Side-chain swaps in a nanobody against RsfS

The target is the ribosomal silencing factor RsfS from Gammaproteobacteria: MAALVVAAVDDRKGVDPVALDVSELTELTDTMVIVTGTSNRHVKAIVDNVLVAAKRSGAEILGTEGREQNDWVLIDLADVVVHVMSTEARRFYDLERLWEQPEQSVGQASASKAGAQDGSLSH

The starting nanobody, numbered sequentially along its chain, is: QLQLVESGGGLVQAGGSMRLSCAASGSIKYFLMGWHRQAPGKQRELVAAIFFGATNYDDSVKGRFTISRDNTKNTVYLQMNSLKVEDTAVYYCARGGYSSSKGPYWGQGTQVTVSS

Predicted complex (target, then binder):
Amino acid sequence: MAALVVAAVDDRKGVDPVALDVSELTELTDTMVIVTGTSNRHVKAIVDNVLVAAKRSGAEILGTEGREQNDWVLIDLADVVVHVMSTEARRFYDLERLWEQPEQSVGQASASKAGAQDGSLSH
Amino acid sequence: QLQLVESGGGLVQAGGSMRLSCAASGSIKYFLMGWHRQAPGKQRELVAAIFFGATNYDDSVKGRFTISRDNTKNTVYLQMNSLKVEDTAVYYCARGGYSSSKGPYWGQGTQVTVSS
Repeated sequence: MAALVVAAVDDRKGVDPVALDVSELTELTDTMVIVTGTSNRHVKAIVDNVLVAAKRSGAEILGTEGREQNDWVLIDLADVVVHVMSTEARRFYDLERLWEQPEQSVGQASASKAGAQDGSLSH
Repeated sequence: QLQLVESGGGLVQAGGSMRLSCAASGSIKYFLMGWHRQAPGKQRELVAAIFFGATNYDDSVKGRFTISRDNTKNTVYLQMNSLKVEDTAVYYCARGGYSSSKGPYWGQGTQVTVSS
């Protein structure tokens, strides 16, 4: 699934895609794929292609969030969770740091009025 | 419209424990959930956050507080142990969004008072 998602992202020229193995950090998924779209339209194009590719492979789409604005879109494909984010959203939330190195995420959850970002203190 | 209702606050002696709950009227599974607090005369600050199984804590509560969630009950918890007088505050539940143009949803808050 992760390889299929990365291919669909690359087909729509997603910017700076990363795939993070989070199976040791959370029980909810095995892989996080994070990619940047340069505009709301580009985010939508990437999202649409990932959904088409997942559907053609017979994968179940367990859920999506954020498709109304295409600023940050989450796609739950069970063993893979996909984050398609604008440059600003990706920079602000810094999701990669939450999953890669817990010590780097400590105190970096933005304590702003817009809500919190998280980091890992669990196993 | 989403509603967040905090409960479980009250008066507790220093060194004691307390568990806060935040019941949401809608799904929380895919959302950043957090506990914030505001002490008298201070700005609201993040205490703990949980997103998709990953957790983060303010340094002042690390090792003493534990955030958790039950997606089937749409509820977030904050277990507070080894409470200190400086933990006295109104505690707010928040749910983040997926749009930079919309702020988080906030609960009404629950008072936690730690007496010496």

All structures and binding effects here are predictions, and experiments might show something different.

1. Problem: What happens when the binder takes the swap G97P in CDR3? Solution: Predicted affinity decreases sharply. The glycine only grazes target W72 and Y93, yet with proline the binder cannot be placed reliably. Such light contacts explain little, though proline's restricted backbone may not suit the loop in its present form. The starting design remains the current lead.

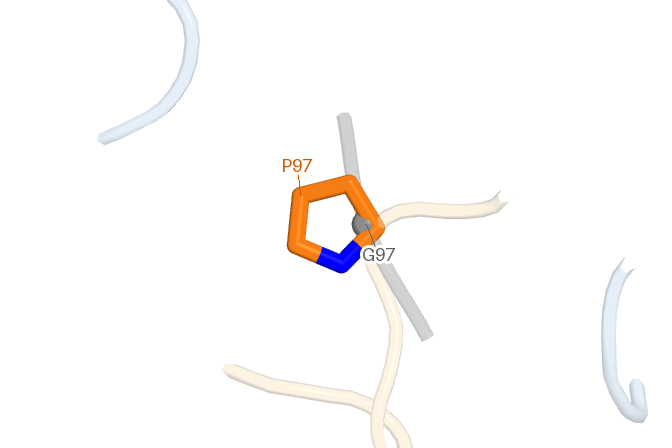
G97P is shown with the old residue in gray and the new in orange; target residues, blue in close-ups, are too distant to be drawn here. Only one of the repeated predictions is pictured each time, with dashes for its possible hydrogen bonds; the text follows the consensus of the predictions, so the two can differ.

2. Problem: How does the binder fare with K29R in CDR1 and F51L in CDR2? Solution: It comes out far behind in the prediction. Binder K29 forms a salt bridge with target D76, and F51 rests on target W72, H83 and L95. Arginine keeps the charge and leucine stays hydrophobic, but both change shape, and no dependable pose emerges. Either swap could be responsible.

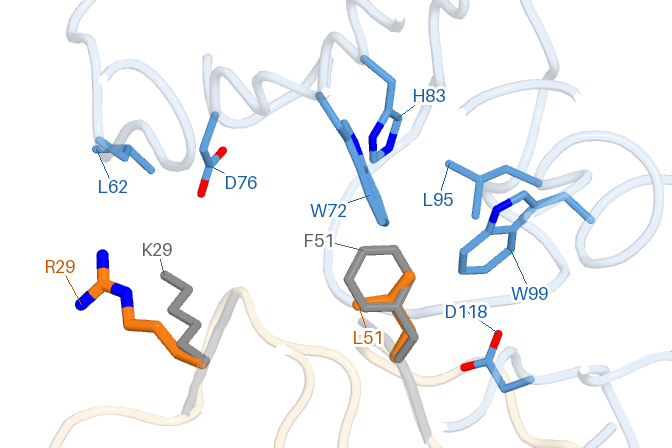
F51L and K29R appear with target residues including W72, D76, H83 and L95.

3. Problem: What about F52L in CDR2 with S99G in CDR3? Solution: The pair is computed to be strongly unfavorable. Binder F52 sits among target L28, T29, M32, V81 and W99 and makes a backbone hydrogen bond to T26, while binder S99 just brushes target Q69 and D71. The variant's pose is uncertain. A less filled hydrophobic patch or a looser CDR3 might matter in this background.

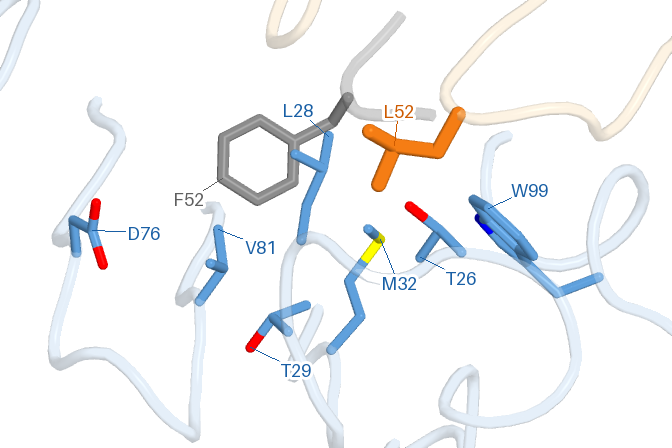
F52L is seen among target T26, L28, M32, V81 and W99.

4. Problem: What does G53L, in CDR2, do alone? Solution: The variant is far inferior by the score. The glycine lies at the edge of contact with target L25, T26 and L28, and leucine leaves no convincing complex. The loop may need glycine's small size or its unusual backbone angles here.

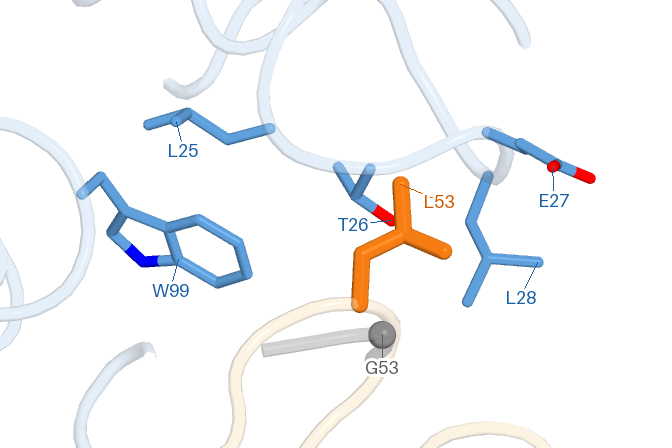
G53L is drawn beside target L25, T26, L28 and W99.

5. Problem: Where do L32N, F52H, Y57R and S99A, spread over all three CDRs, take the design? Solution: It falls far behind in the prediction. Binder L32 and Y57 have no lasting target contact, and S99 has very little. F52H puts a more polar ring into the patch around target M32 and V81, a plausible cost, but with four swaps and no trustworthy pose the cause stays open.

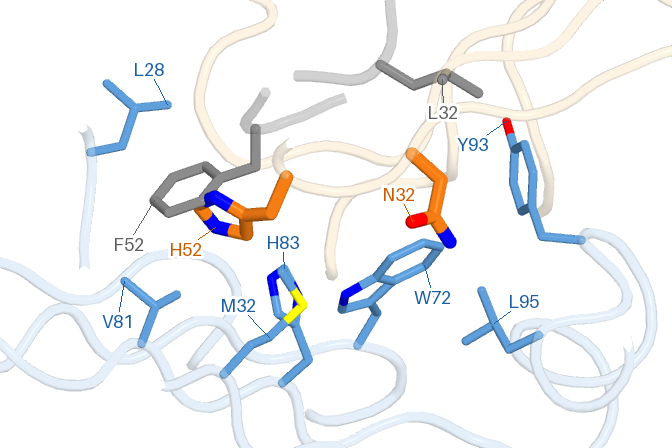
F52H and L32N are shown with target L28, M32, W72, V81 and Y93.

6. Problem: What follows from F51H in CDR2 and Y98I in CDR3? Solution: Predicted affinity decreases steeply. Both original rings lie against target W72, and binder Y98 also covers target E65, G66 and L74. The variant has no settled placement. Changing two neighbors of the same tryptophan may remove too much support, though neither swap is tested alone.

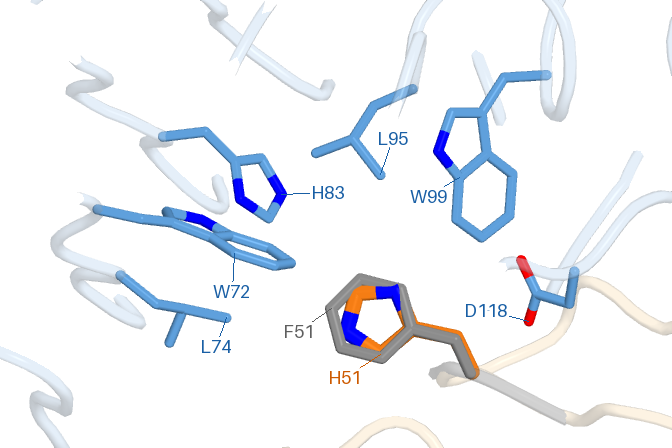
F51H appears near target W72, L74, H83 and L95.

7. Problem: How do T55Q in CDR2 and P104S in CDR3 compare with the current lead? Solution: They are much inferior by the score. Binder T55 has no steady partner on the target, and P104 merely skims target A114 and G115. The modelled complex becomes unreliable, and these contacts do not explain why.

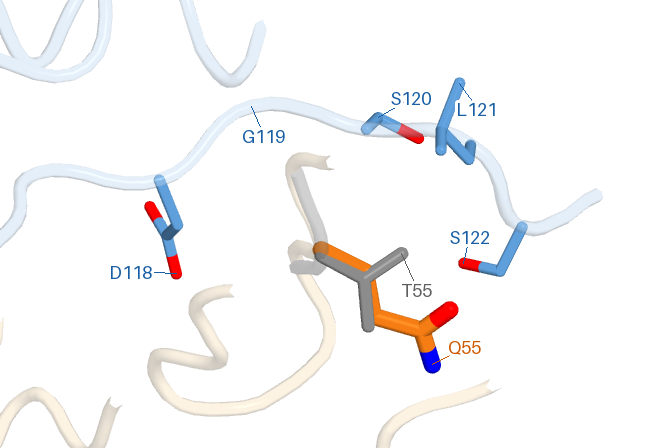
T55Q is shown with the target stretch from D118 to S122.

8. Problem: Suppose CDR2 takes F51L, F52L and N56I while CDR3 takes G97P: what then? Solution: The set is computed to be highly unfavorable. Binder N56 and G97 touch the target only lightly, whereas the two phenylalanines supply much of CDR2's hydrophobic contact. Shrinking both could loosen the fit, but there is no credible new pose to check this against.

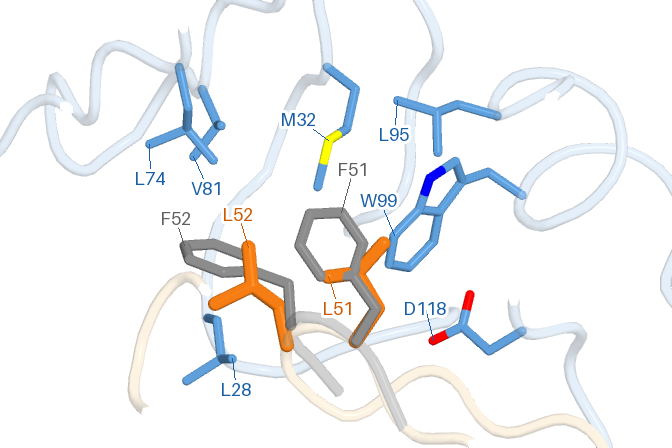
F52L and F51L are drawn with target L28, M32, V81, L95 and W99.

9. Problem: What is the effect of A49H, I50R and T55Q in CDR2, plus Y98K in CDR3? Solution: The variant comes out far behind in the prediction, so the starting design is still the current lead. Of these positions only binder Y98 contacts the target steadily, and the variant's placement is unresolved. Lysine might pair with target E65 but offers no ring to W72 and L74. The larger CDR2 residues could also disturb the nanobody's own fold.

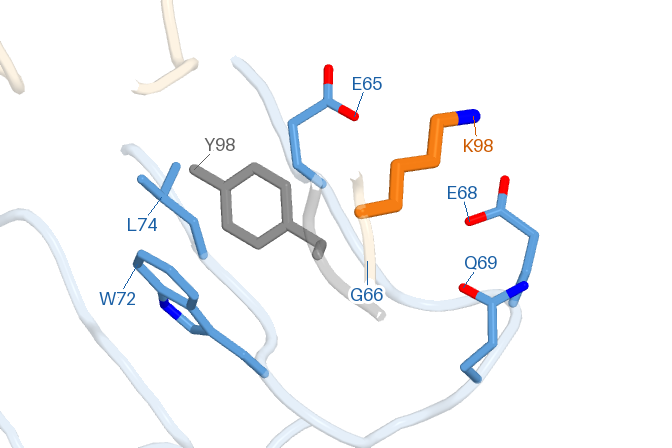
Y98K is seen with target E65, G66, W72 and L74.

10. Problem: What do G96Y and S100P, both in CDR3, do together? Solution: Predicted affinity increases greatly, and this becomes the current lead. Binder S100 hydrogen-bonds to target D71, whereas proline nestles against D71 and the helix residues E88, A89, F92 and Y93. The pose shifts, binder S99 takes up a hydrogen bond to target D71, and binder G97 gains a backbone hydrogen bond to target Y93. The new Y96 only grazes target Y93, where glycine had no steady contact. Proline's nonpolar ring plausibly suits the helix's aromatic face, although the two swaps share the credit.

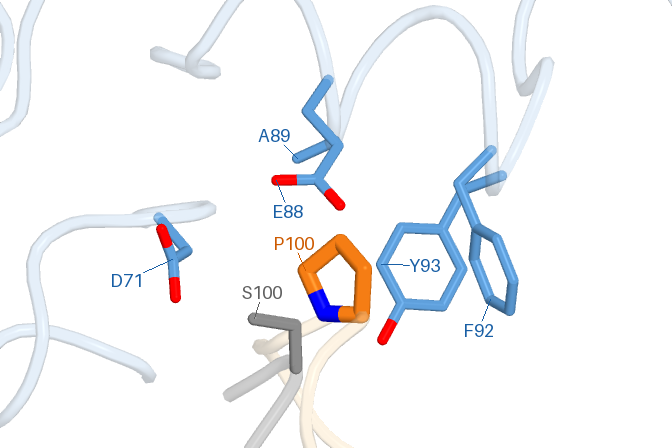
S100P is shown with target D71, E88, A89, F92 and Y93.

11. Problem: How does this design respond to Y30F in CDR1 and S99I in CDR3? Solution: The result is far inferior by the score. Binder Y30 lies across target G63, E65, L74 and D76 and hydrogen-bonds to D76, while binder S99 bonds to target D71. Each swap deletes a hydroxyl that can donate to a carboxylate, which may be why no reliable pose survives.

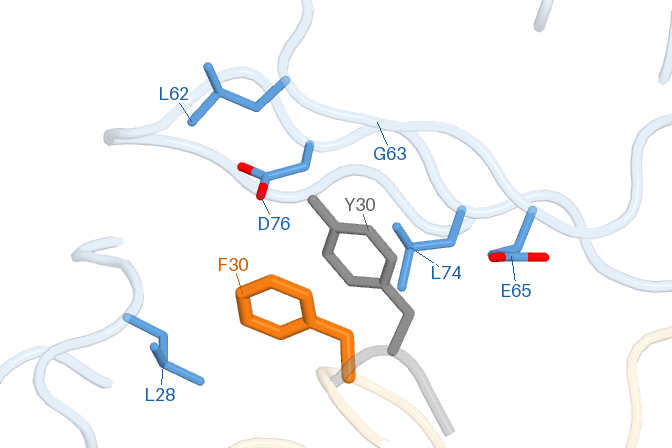
Y30F appears with target G63, E65, L74 and D76.

12. Problem: What comes of the single CDR2 swap A54G? Solution: It comes out ahead in the prediction and joins the current lead. Alanine presses on target L98 and W99, which glycine hardly reaches, and binder F52 loses a contact with target L74. In exchange, binder T55 forms a hydrogen bond with target L98, backbone to backbone, and binder N56 settles against target R97. Removing the methyl group probably lets the neighboring backbone fit this helix better.

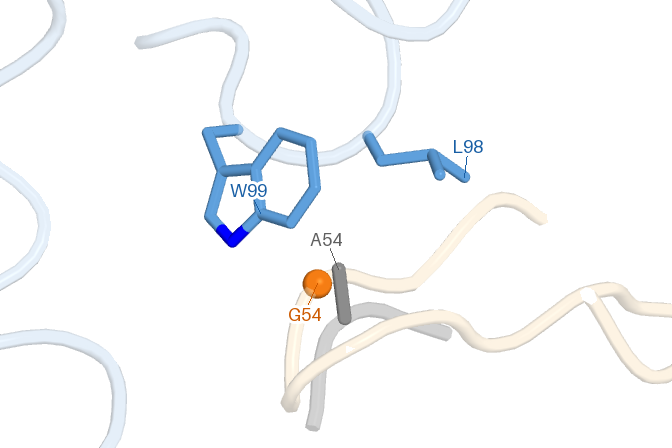
A54G is drawn next to target L98 and W99.

13. Problem: What results from F31Y in CDR1, F52L in CDR2, and Y96P and G103P in CDR3? Solution: A large decrease in predicted affinity follows. In the current lead, binder F31 brushes target E65, F52 occupies the hydrophobic patch, Y96 leans on target L121, and binder G103 has no steady contact. The variant cannot be placed with confidence. Proline at 96 removes a ring contact and may redirect CDR3, but its effect is not isolated.

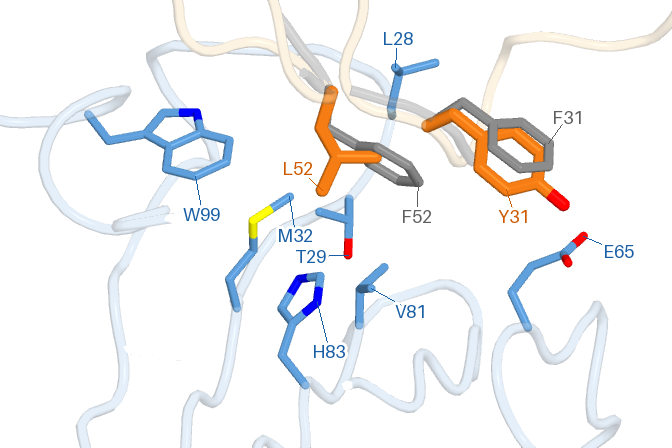
F52L and F31Y are shown with target L28, M32, E65, V81 and W99.

14. Problem: And if F52L comes with N56W in CDR2, and Y96S and G97F in CDR3? Solution: This combination is computed to be very unfavorable. Binder N56 lies against target R97, and binder G97 makes a backbone hydrogen bond to target Y93. Large rings might crowd both sites, while serine at 96 could lose target L121. With no dependable pose, these remain guesses.

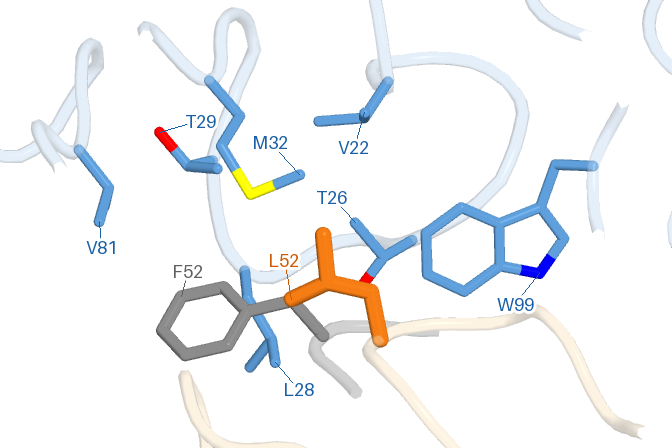
F52L is seen beside target T26, L28, M32, V81 and W99.

15. Problem: How do F51H and F52L in CDR2 fare with G97P and G103P in CDR3? Solution: The design is superior by the score and becomes the current lead. Binder L52 keeps phenylalanine's contacts with target L28, M32, V81 and W99 and the backbone bond to T26. Binder P97 keeps the backbone bond to target Y93, and P103 has no steady contact. Binder H51 retains only target W72, giving up L74, H83, L95, L98 and W99. Binder L32 gains contact with target Y93, while binder K29 loses its salt bridge. These contacts alone do not explain the gain. Each swap has appeared in a losing variant, G97P even by itself, so context evidently matters; perhaps the prolines stabilize the CDR3 shape adopted since step 10.

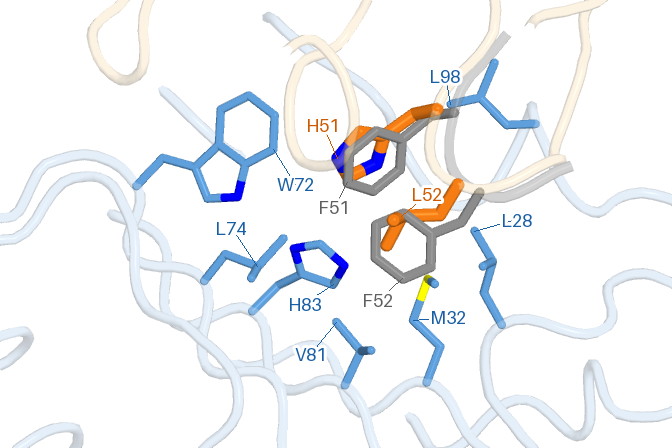
F52L and F51H appear with target L28, M32, W72, V81 and H83.

16. Problem: What do L32N, L52Y, G53A and Y98I, across the three CDRs, bring? Solution: The variant lands far behind in the prediction. Binder L32 touches target W72 and Y93, and binder Y98 both lies against W72 and bonds to its backbone. The swaps may weaken this aromatic cluster while adding bulk at binder 52 and 53, near target T26. No clear pose remains to separate these possibilities.

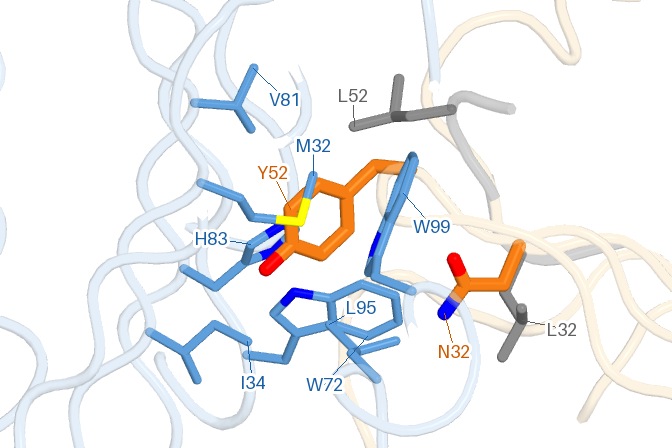
L52Y and L32N are drawn with target M32, W72, V81 and W99.

17. Problem: Which way do F31R in CDR1 and S99L in CDR3 move the design? Solution: Predicted affinity decreases greatly. Arginine keeps phenylalanine's contact with target E65 and adds a salt bridge. Leucine still touches target D71 but loses serine's hydrogen bonds to Q69, D71 and Y93. As the pose shifts, binder Y98 gains a hydrogen bond to target E65 and contact with Q69, but loses L74 and its backbone bond with W72. The bond from binder T55 to target L98 also goes. One new salt bridge apparently cannot repay the loss of this network.

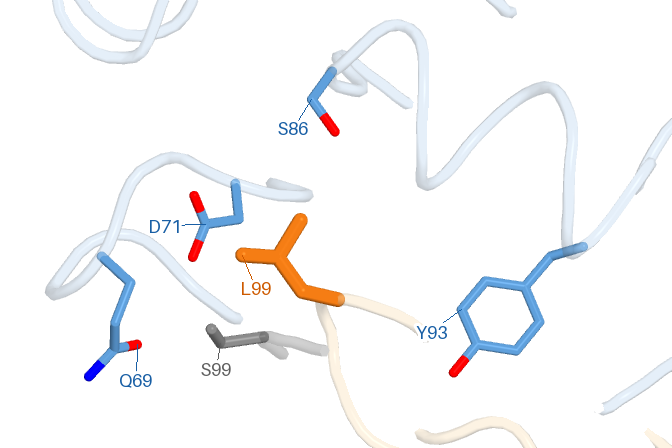
S99L is shown with target Q69, D71, S86 and Y93.

18. Problem: What happens with G53L in CDR2 and P97W, K102Q and P104T in CDR3? Solution: Together they are computed to be strongly unfavorable. Binder G53 skims target L25, T26 and W99, binder P97 bonds to target Y93, and K102 rests on target Q69; P104 has no steady partner. The new pose is indeterminate. Bulk at 53 or 97 is a reasonable suspect, in keeping with steps 4 and 14.

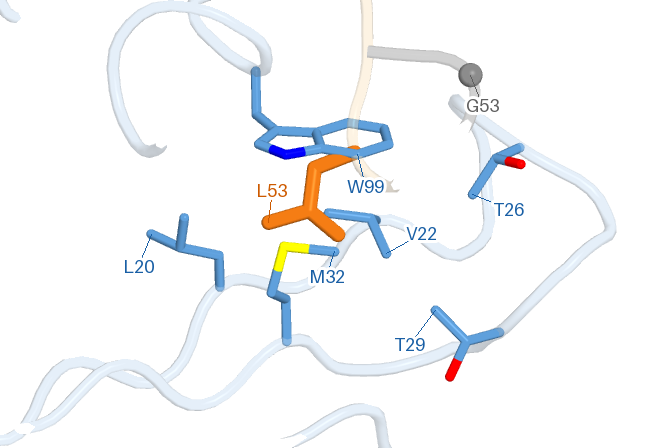
G53L appears with target V22, T26, M32 and W99.

19. Problem: How does the binder take Y30H in CDR1 with S99H, P100V and P104H in CDR3? Solution: It is far inferior by the score, and the current lead stands. Binder P104 makes no lasting contact, but Y30 bonds to target D76, S99 bonds to target Q69 and D71, and P100 fits against the helix bearing target F92 and Y93. Reshaping three contact points at once may be why no secure pose is found.

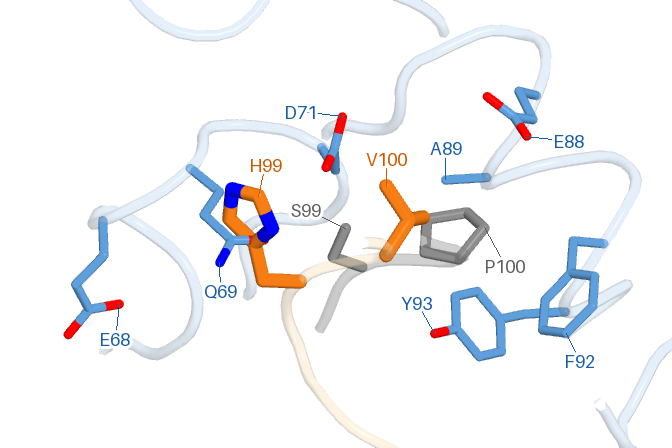
P100V and S99H are seen with target Q69, D71, F92 and Y93.

The best design overall comes from step 15. It carries F51H, F52L, A54G, G96Y, G97P, S100P and G103P, has a confidently modelled interface, and comes out far ahead of the start in the prediction.

Its sequence is: QLQLVESGGGLVQAGGSMRLSCAASGSIKYFLMGWHRQAPGKQRELVAAIHLGGTNYDDSVKGRFTISRDNTKNTVYLQMNSLKVEDTAVYYCARYPYSPSKPPYWGQGTQVTVSS

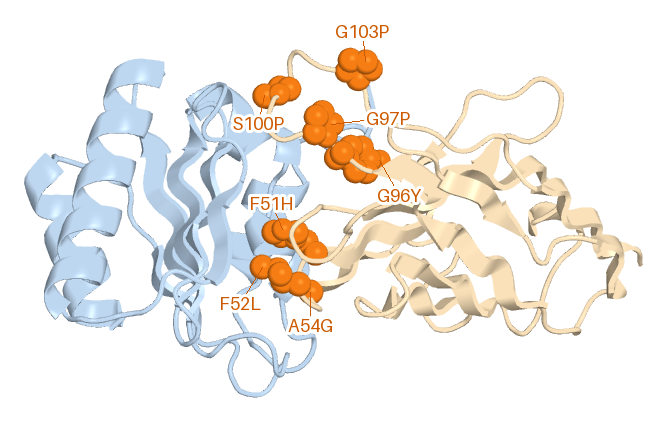
The whole final complex shows the target in pale blue and the binder in pale orange, with side chains that differ from the start as orange spheres.

What does RsfS want from a binder? The predictions favor hydrophobic contact at several neighboring sites, tied together by hydrogen bonds. In CDR3, they favor proline at 100 against target F92 and Y93, a small hydroxyl side chain at 99 for target Q69 and D71, and tyrosine at 98 across target E65, W72 and L74. In CDR1, the preferred design keeps Y30 bonded to target D76 and a nonpolar L32 against target W72 and Y93. In CDR2, position 52 covers target L28, M32, V81 and W99 with phenylalanine or, in a suitable background, leucine. Glycine is favored at 53 and 54, with the backbone of binder T55 meeting that of target L98.

The predictions argue against bulk at binder 53. They also disfavor variants that replace Y30, Y98 or S99, though that evidence comes from combined swaps. Salt bridges appear less decisive than the hydrogen-bond network, since one is lost in an improved design and another is gained in a much poorer one. Histidine at 51, leucine at 52 and proline at 97 are favored only as part of a combination, so they should not be assumed to help in another background.